The target is ComGF, a competence type IV pilus minor pilin from Bombilactobacillus, or possibly one domain of it: MTLSAISLLLTTFRQNKNRLFYNDSNWNIAMLRLEKMTADSKLITADSQSVTFETGSNSKFPYKRYRLQIYRNMLRVTGIDGGHMPILIHQQHLKLVPTNQSVKIETTDLLSRKWEYYLDFQ

The starting design is a 65-residue minibinder: NRRFRALRVLRRLFRNAVKRGMTPEERILAMIYLLLLLAYSDDFEEPDPEDFDSPASLDAFAAAA

Folding the sequences together gives this model.
């Protein structure tokens, strides 16, 4: 039953992909990347345009500072020495809402669907 | 702990699917989709600063957005 059911679900997924999940993989992958990057990080400063965080002692590159920021229709991470890592692109609107030790990321995609995610810091 | 964080992340990602007013059948599809995505997500590794693009590439990428 499991292989036949999985095949049917994958076929149904392909048939419904644009209606249900358009850009979903981009948004979900973006949040997964941010979760990995910030898992051992503390919040330094934050406002509606950018969030500065510092990696912790258990990170691959400890005690480094990065900015999570909105640039036009893009959410990106930049380093102190420059550089540019796009996280989420092609959005209509992006908003950062700092709250205590977290940041809410809000966006509206090209289908006018709204997305939100809470990203926690140490 | 990777297991507890993965469950927290799954829960948070699934919340957006529920908020969009999906039917019960659509929610099952969304959960399966998220589980498959998490199963393929080997890129939980931290970004490498050496992988950041040069400053000259920032304007090219921003123009494409």
């Amino acid at each position: 039953m499991t292989l036949s059911a999985i095949s049917l679900l994958l076929t149904t997924f392909r048939q419904n992909k644009n209606r249900l999940f358009y850009n979903d993989s981009n948004w979900n992958i973006a949040m997964l990347r941010l979760e990995k990057m910030t898992a051992d990080s503390k919040l330094i400063t934050a406002d509606s345009q950018s969030v500065t965080f510092e990696t912790g002692s258990n990170s691959k590159f400890p005690y480094k500072r990065y900015r999570l920021q909105i640039y036009r229709n893009m959410l990106r991470v930049t380093g102190i020495d420059g550089g540019h890592m796009p996280i989420l692109i092609h959005q209509q609107h992006l908003k950062l809402v700092p709250t205590n030790q977290s940041v809410k990321i809000e966006t509206t995609d090209l289908l006018s669907r709204k997305w939100e995610y809470y990203l926690d810091f140490q | 702990n990777r297991r507890f964080r993965a469950l927290r992340v799954l829960r948070r990602l699934f919340r957006n699917a529920v908020k969009r007013g999906m039917t019960p059948e659509e929610r099952i599809l969304a959960m399966i989709y998220l589980l498959l995505l998490l199963a393929y997500s080997d890129d939980f590794e931290e970004p490498d600063p050496e992988d950041f693009d040069s400053p000259a590439s920032l304007d090219a990428f921003a123009a494409a957005a």

The site spans target helices and strands. The binder's first helix lies against target M31, L32 and W115 through Y118, and its second meets target F13, F21 and N28. A long loop and a third helix reach around to target Y66, M85 and their neighbors. Every structure and outcome here is computed, and none has been measured. Each trial edits the best binder so far, called the reference.

The I32→K + Y33→M variant is likely to bind less avidly than the reference. Its placement is uncertain, so only the old contacts can guide us. In the second helix, binder Y33 rests against target F13, F21 and S25, while I32 has no steady partner. Losing a ring beside two phenylalanines may be costly, as may the added charge.

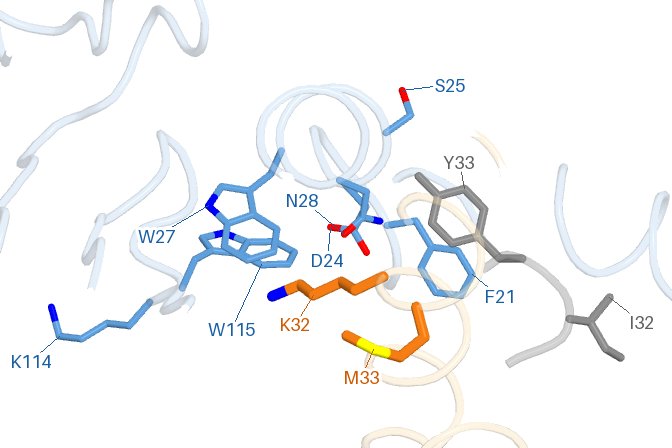
Y33→M + I32→K, laid onto the earlier design's pose near target F21, D24 and S25, with old side chains gray, new ones orange and target residues blue. Here and below, any dashes link polar atoms that lie close in one sampled model; the text counts only contacts that most of the models share.

In the model, Y33→I + L58→T appears to leave the binder worse at binding. No reliable pose emerges. Position 33 again loses its ring, and in the third helix a small polar threonine replaces the leucine that touches target H84. Either edit could leave a surface uncovered.

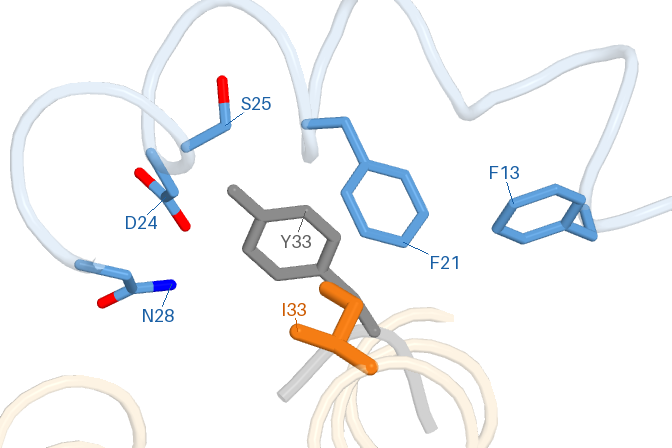
Y33→I beside target F13, F21 and S25.

The predicted effect of L13→I + E26→D is unfavorable. Binder L13, in the first helix, nestles among target N28, M31, L32 and Y117, where isoleucine's earlier branch may fit poorly. Aspartate shortens the second-helix side chain that reaches target L20. The new contacts cannot be assigned with confidence.

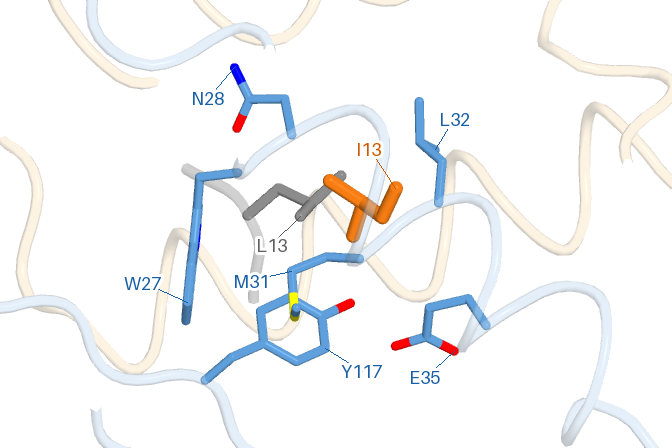
L13→I among target N28, M31, L32 and Y117.

The N16→M + F52→E variant underperforms the reference in predicted binding. Binder N16, in the first helix, touches target W115 and hydrogen-bonds to the backbone of target E116, a bond methionine cannot reproduce. In the loop, a charge replaces the ring lying against target Y66, G83 and M85. Both are plausible liabilities, though the variant's pose is unresolved.

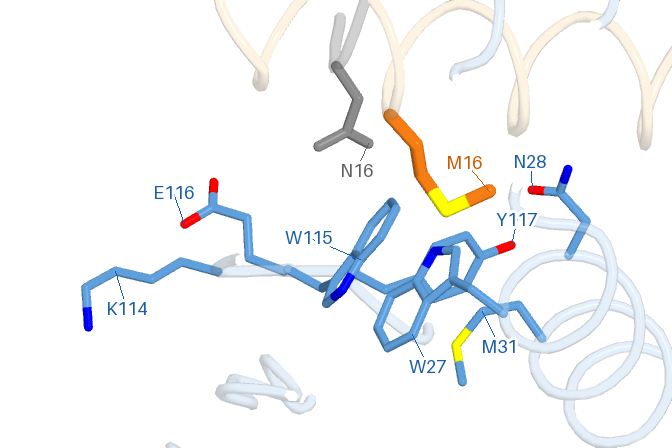
N16→M near target W115 and E116.

Modeling suggests that the binder loses affinity upon L13→F + L58→I. It yields no dependable arrangement of the complex. Both positions stay hydrophobic, which suggests that shape matters for at least one, whether beside target M31 and L32 or beside target H84.

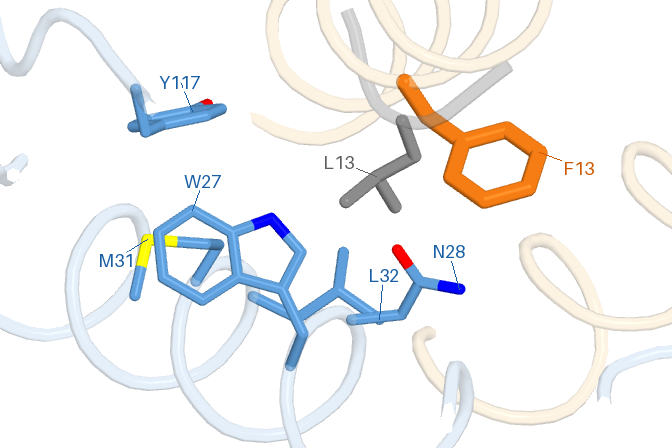
L13→F near target M31, L32 and Y117.

N16→K + P47→M ranks below the reference in computed binding. Lysine lacks the short amide that reaches the target E116 backbone. Methionine removes a proline that stiffens the binder loop and touches target M37 and M85. With no trustworthy pose, either explanation remains conjecture.

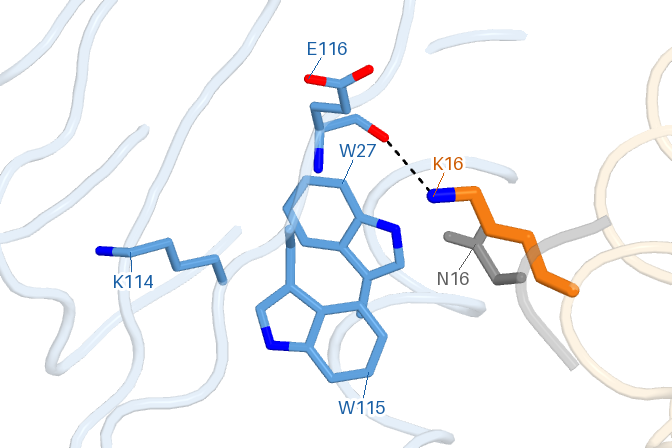
N16→K near target W115 and E116.

The L37→D + L58→Q variant is expected to bind less tightly than the reference. Binder L37, in the second helix, meets target N28 and L32, and binder L58 meets target H84. Making both polar may sacrifice hydrophobic contact, but the variant cannot be placed reliably.

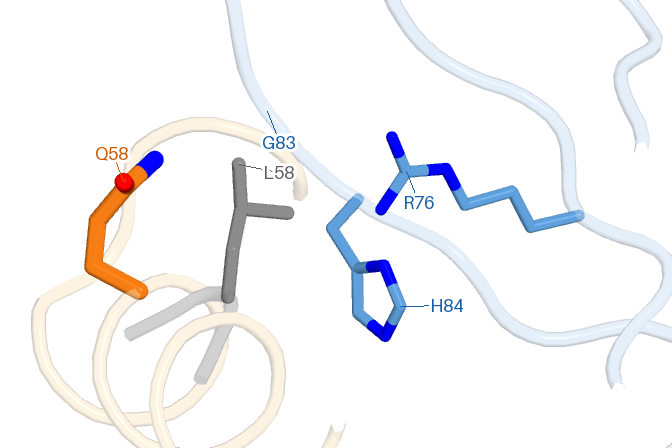
L58→Q near target G83 and H84.

L13→I + F61→V appears to weaken binding in the model. Its binding mode is uncertain. Besides reshaping position 13, it shrinks the third-helix ring that covers target M74, P86 and I89, a patch valine is probably too short to span.

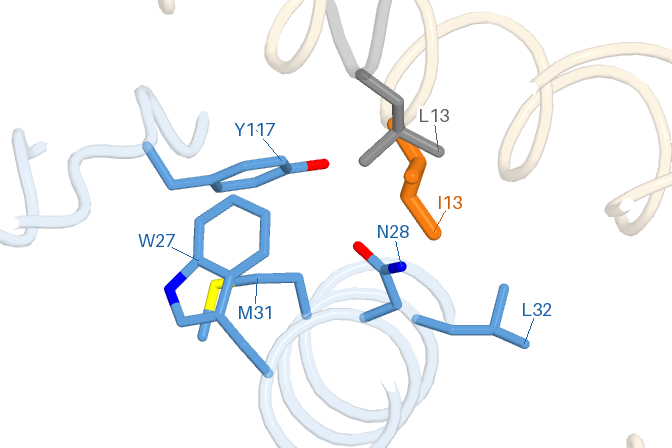
L13→I beside target M31, L32 and Y117.

The computed effect of R8→Y + R20→V is unfavorable. In the first helix, binder R8 only grazes target D120, whereas binder R20 pairs with target D24 and leans on target W115, despite the like charge of nearby target R113. Valine offers neither that charge pair nor that reach, although no firm pose is available to test this explanation.

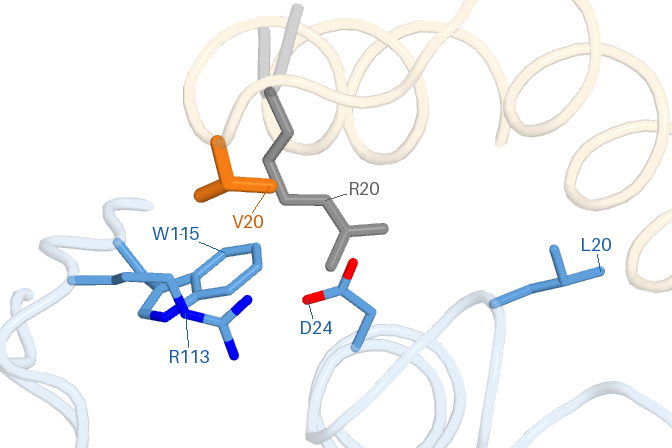
R20→V near target D24, R113 and W115.

L29→F + E50→A outperforms the reference in predicted binding, and both edits are carried forward. In the second helix, binder L29 touches target F21, whereas the new ring meets target F13. Binder M22 gains contact with target L20, while binder R20 loses its salt bridge. Loop position 50 has no steady partner before or after, so aromatic packing is the likelier cause, though the edits are not tested apart.

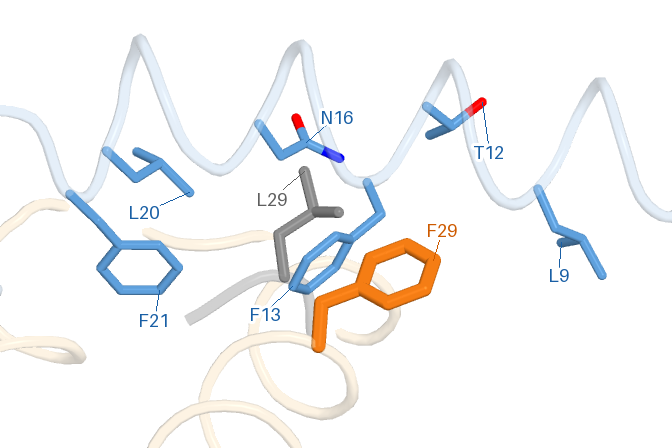
L29→F near target F13, L20 and F21.

Upon R12→Y + F52→L, the binder loses modeled affinity. Binder R12, in the first helix, lies along target Y117 and Y118, bonds to the latter's backbone and forms a salt bridge with target D120. Tyrosine gives up the charge, and leucine may underfill the space around target Y66 and M85. The resulting pose is too uncertain to read.

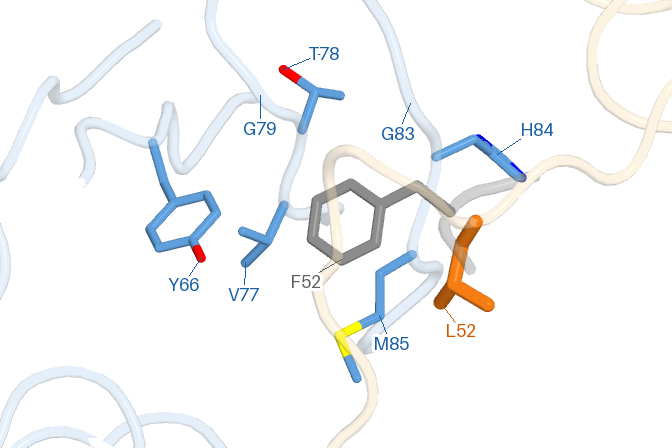
F52→L among target Y66, V77, H84 and M85.

A17→Y + D59→E stands far above the reference in computed binding, and both edits are kept. Binder A17, in the first helix, has no steady partner. Tyrosine reaches target F21, D24 and W115 and hydrogen-bonds to target D24 and N28, suiting a patch that is both aromatic and polar. Binder R20 also regains its salt bridge. Third-helix position 59 merely loses a glancing contact with target Y71 and R72, so the tyrosine probably contributes more, although it is not isolated.

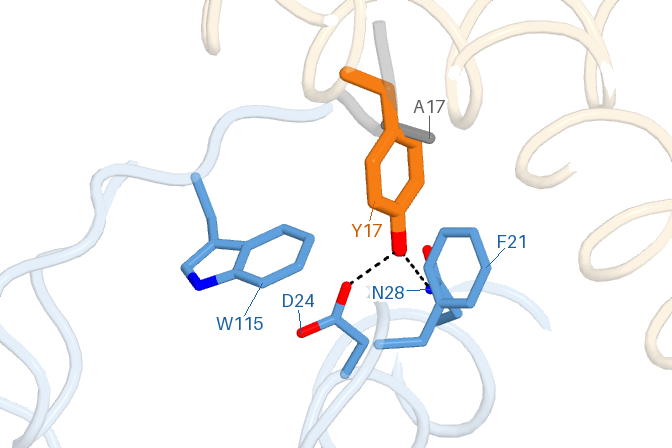
A17→Y among target F21, D24, N28 and W115.

The E26→V + L34→E variant is likely to bind far less avidly than the reference. Valine abandons binder E26's salt bridge with target R19 and its contact with target L20. Position 34, also in the second helix, loses a faint touch on target N28, and binder R20 parts from target D24. The lost charge pairs may explain the drop, or glutamate at 34 may unsettle the binder's fold.

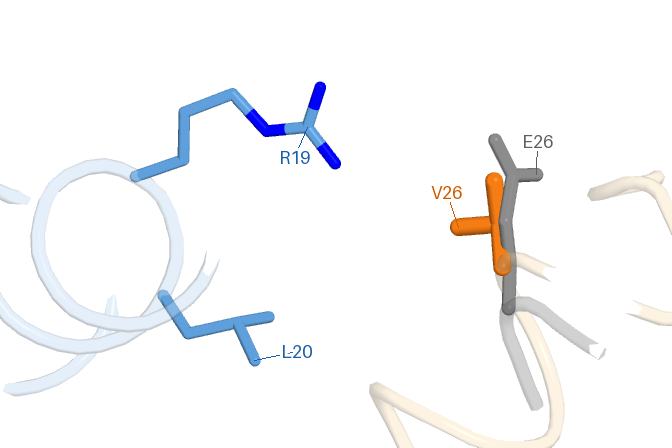
E26→V beside target R19 and L20.

In the model, P47→I + E59→Q leaves the binder about as good at binding, and the reference stays. Isoleucine keeps proline's contacts with target M37 and M85, and neither residue at 59 holds the target steadily. Proline thus seems dispensable here, even though some third-helix contacts slip away.

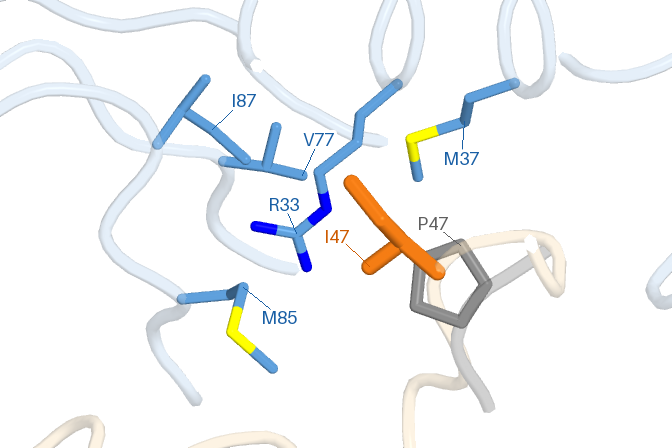
P47→I near target M37 and M85.

The predicted effect of Y33→I + L37→F is strongly unfavorable. Isoleucine still touches target F13 and F21 but loses tyrosine's contact with target D24 and its hydrogen bonds to target S25. Phenylalanine at 37 keeps target N28 while trading target I29 for S25, and binder Y17 loses target F21. Hydrophobic contact alone seems insufficient in this region.

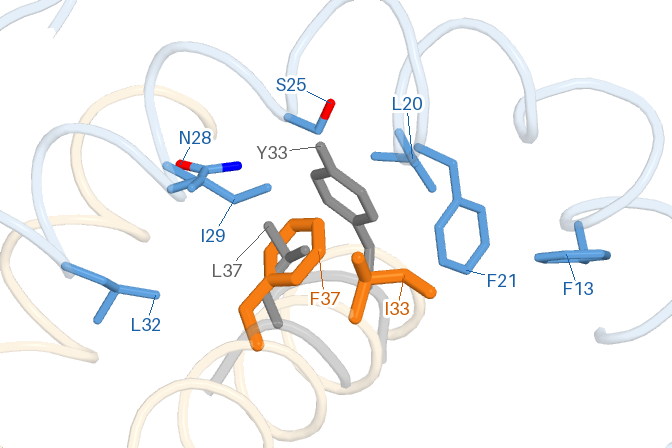
Y33→I + L37→F near target F13, F21, S25 and N28.

E26→Q + D48→I underperforms the reference in modeled binding. Glutamine retains the contact with target L20 but not the salt bridge to target R19. In the loop, position 48 leaves target F61 and only brushes target M85, while binder F44 loses its backbone hydrogen bond to target K36. The missing charge and a shifted loop may both contribute.

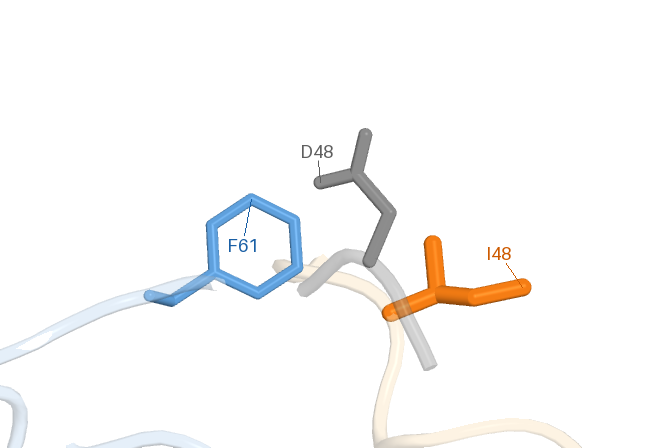
D48→I beside target F61.

Modeling suggests a large loss of affinity upon L13→A + L58→Y. Alanine gives up leucine's hold on target M31 and L32, making only faint contact with target N28 and Y117. Binder L58 fits against target Y71, M74 and H84, but tyrosine finds no steady partner. New contacts elsewhere apparently fail to compensate.

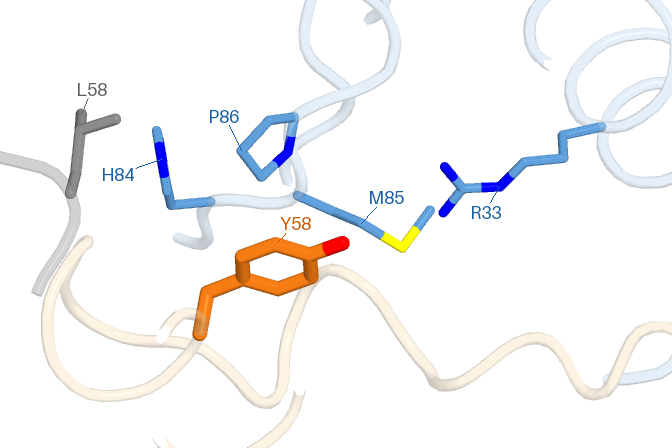
L58→Y near target H84, M85 and P86, with the old binder laid onto the new pose.

L13→V + S54→H ranks below the reference in predicted binding. Valine keeps target Y117 but no longer reaches target M31 or L32. Loop position 54 only exchanges a passing contact with target H84 for one with target G83. The shortened side chain at 13 is the more plausible cause.

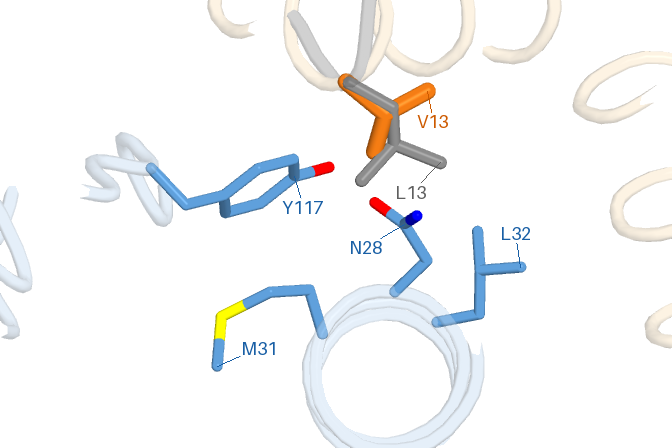
L13→V near target M31, L32 and Y117.

The best design carries A17→Y + L29→F + E50→A + D59→E and is predicted, with a confidently modeled interface, to bind far better than the start: NRRFRALRVLRRLFRNYVKRGMTPEERIFAMIYLLLLLAYSDDFEEPDPADFDSPASLEAFAAAA

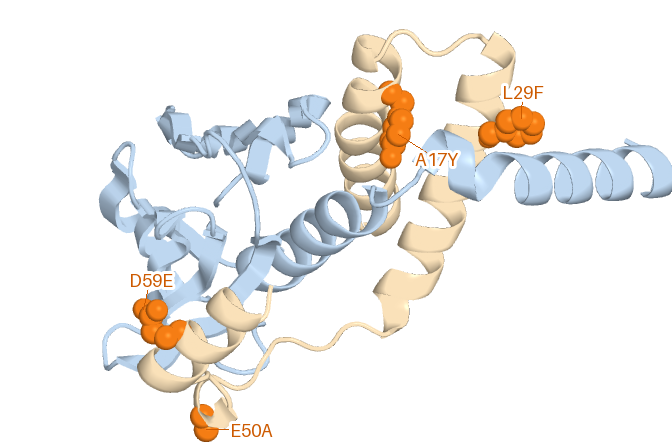
The final complex, with the target pale blue, the binder pale orange and the side chains that differ from the start as orange spheres.

Because every trial pairs two edits, preferences at single positions remain inferences. The predictions favor aromatic residues at binder positions 17, 29 and 33, gathered around target F13, F21 and W115. Tyrosine suits 17 and 33, where it also hydrogen-bonds to target D24, N28 or S25. They favor leucine at binder 13, against target M31, L32 and Y117, and at binder 37 and 58. Phenylalanine at binder 52 and 61 covers the target surface from Y66 to I89.

Polar contacts border this packing: binder R12 with target D120, binder R20 with target D24, binder E26 with target R19, and binder N16 with the target E116 backbone. Binder 50 and 59 make no steady contact, and binder 47 accepts isoleucine. The predictions argue against resizing or rebranching the fitted leucines, removing the contacting rings, putting charges into hydrophobic contacts and neutralizing the salt bridges.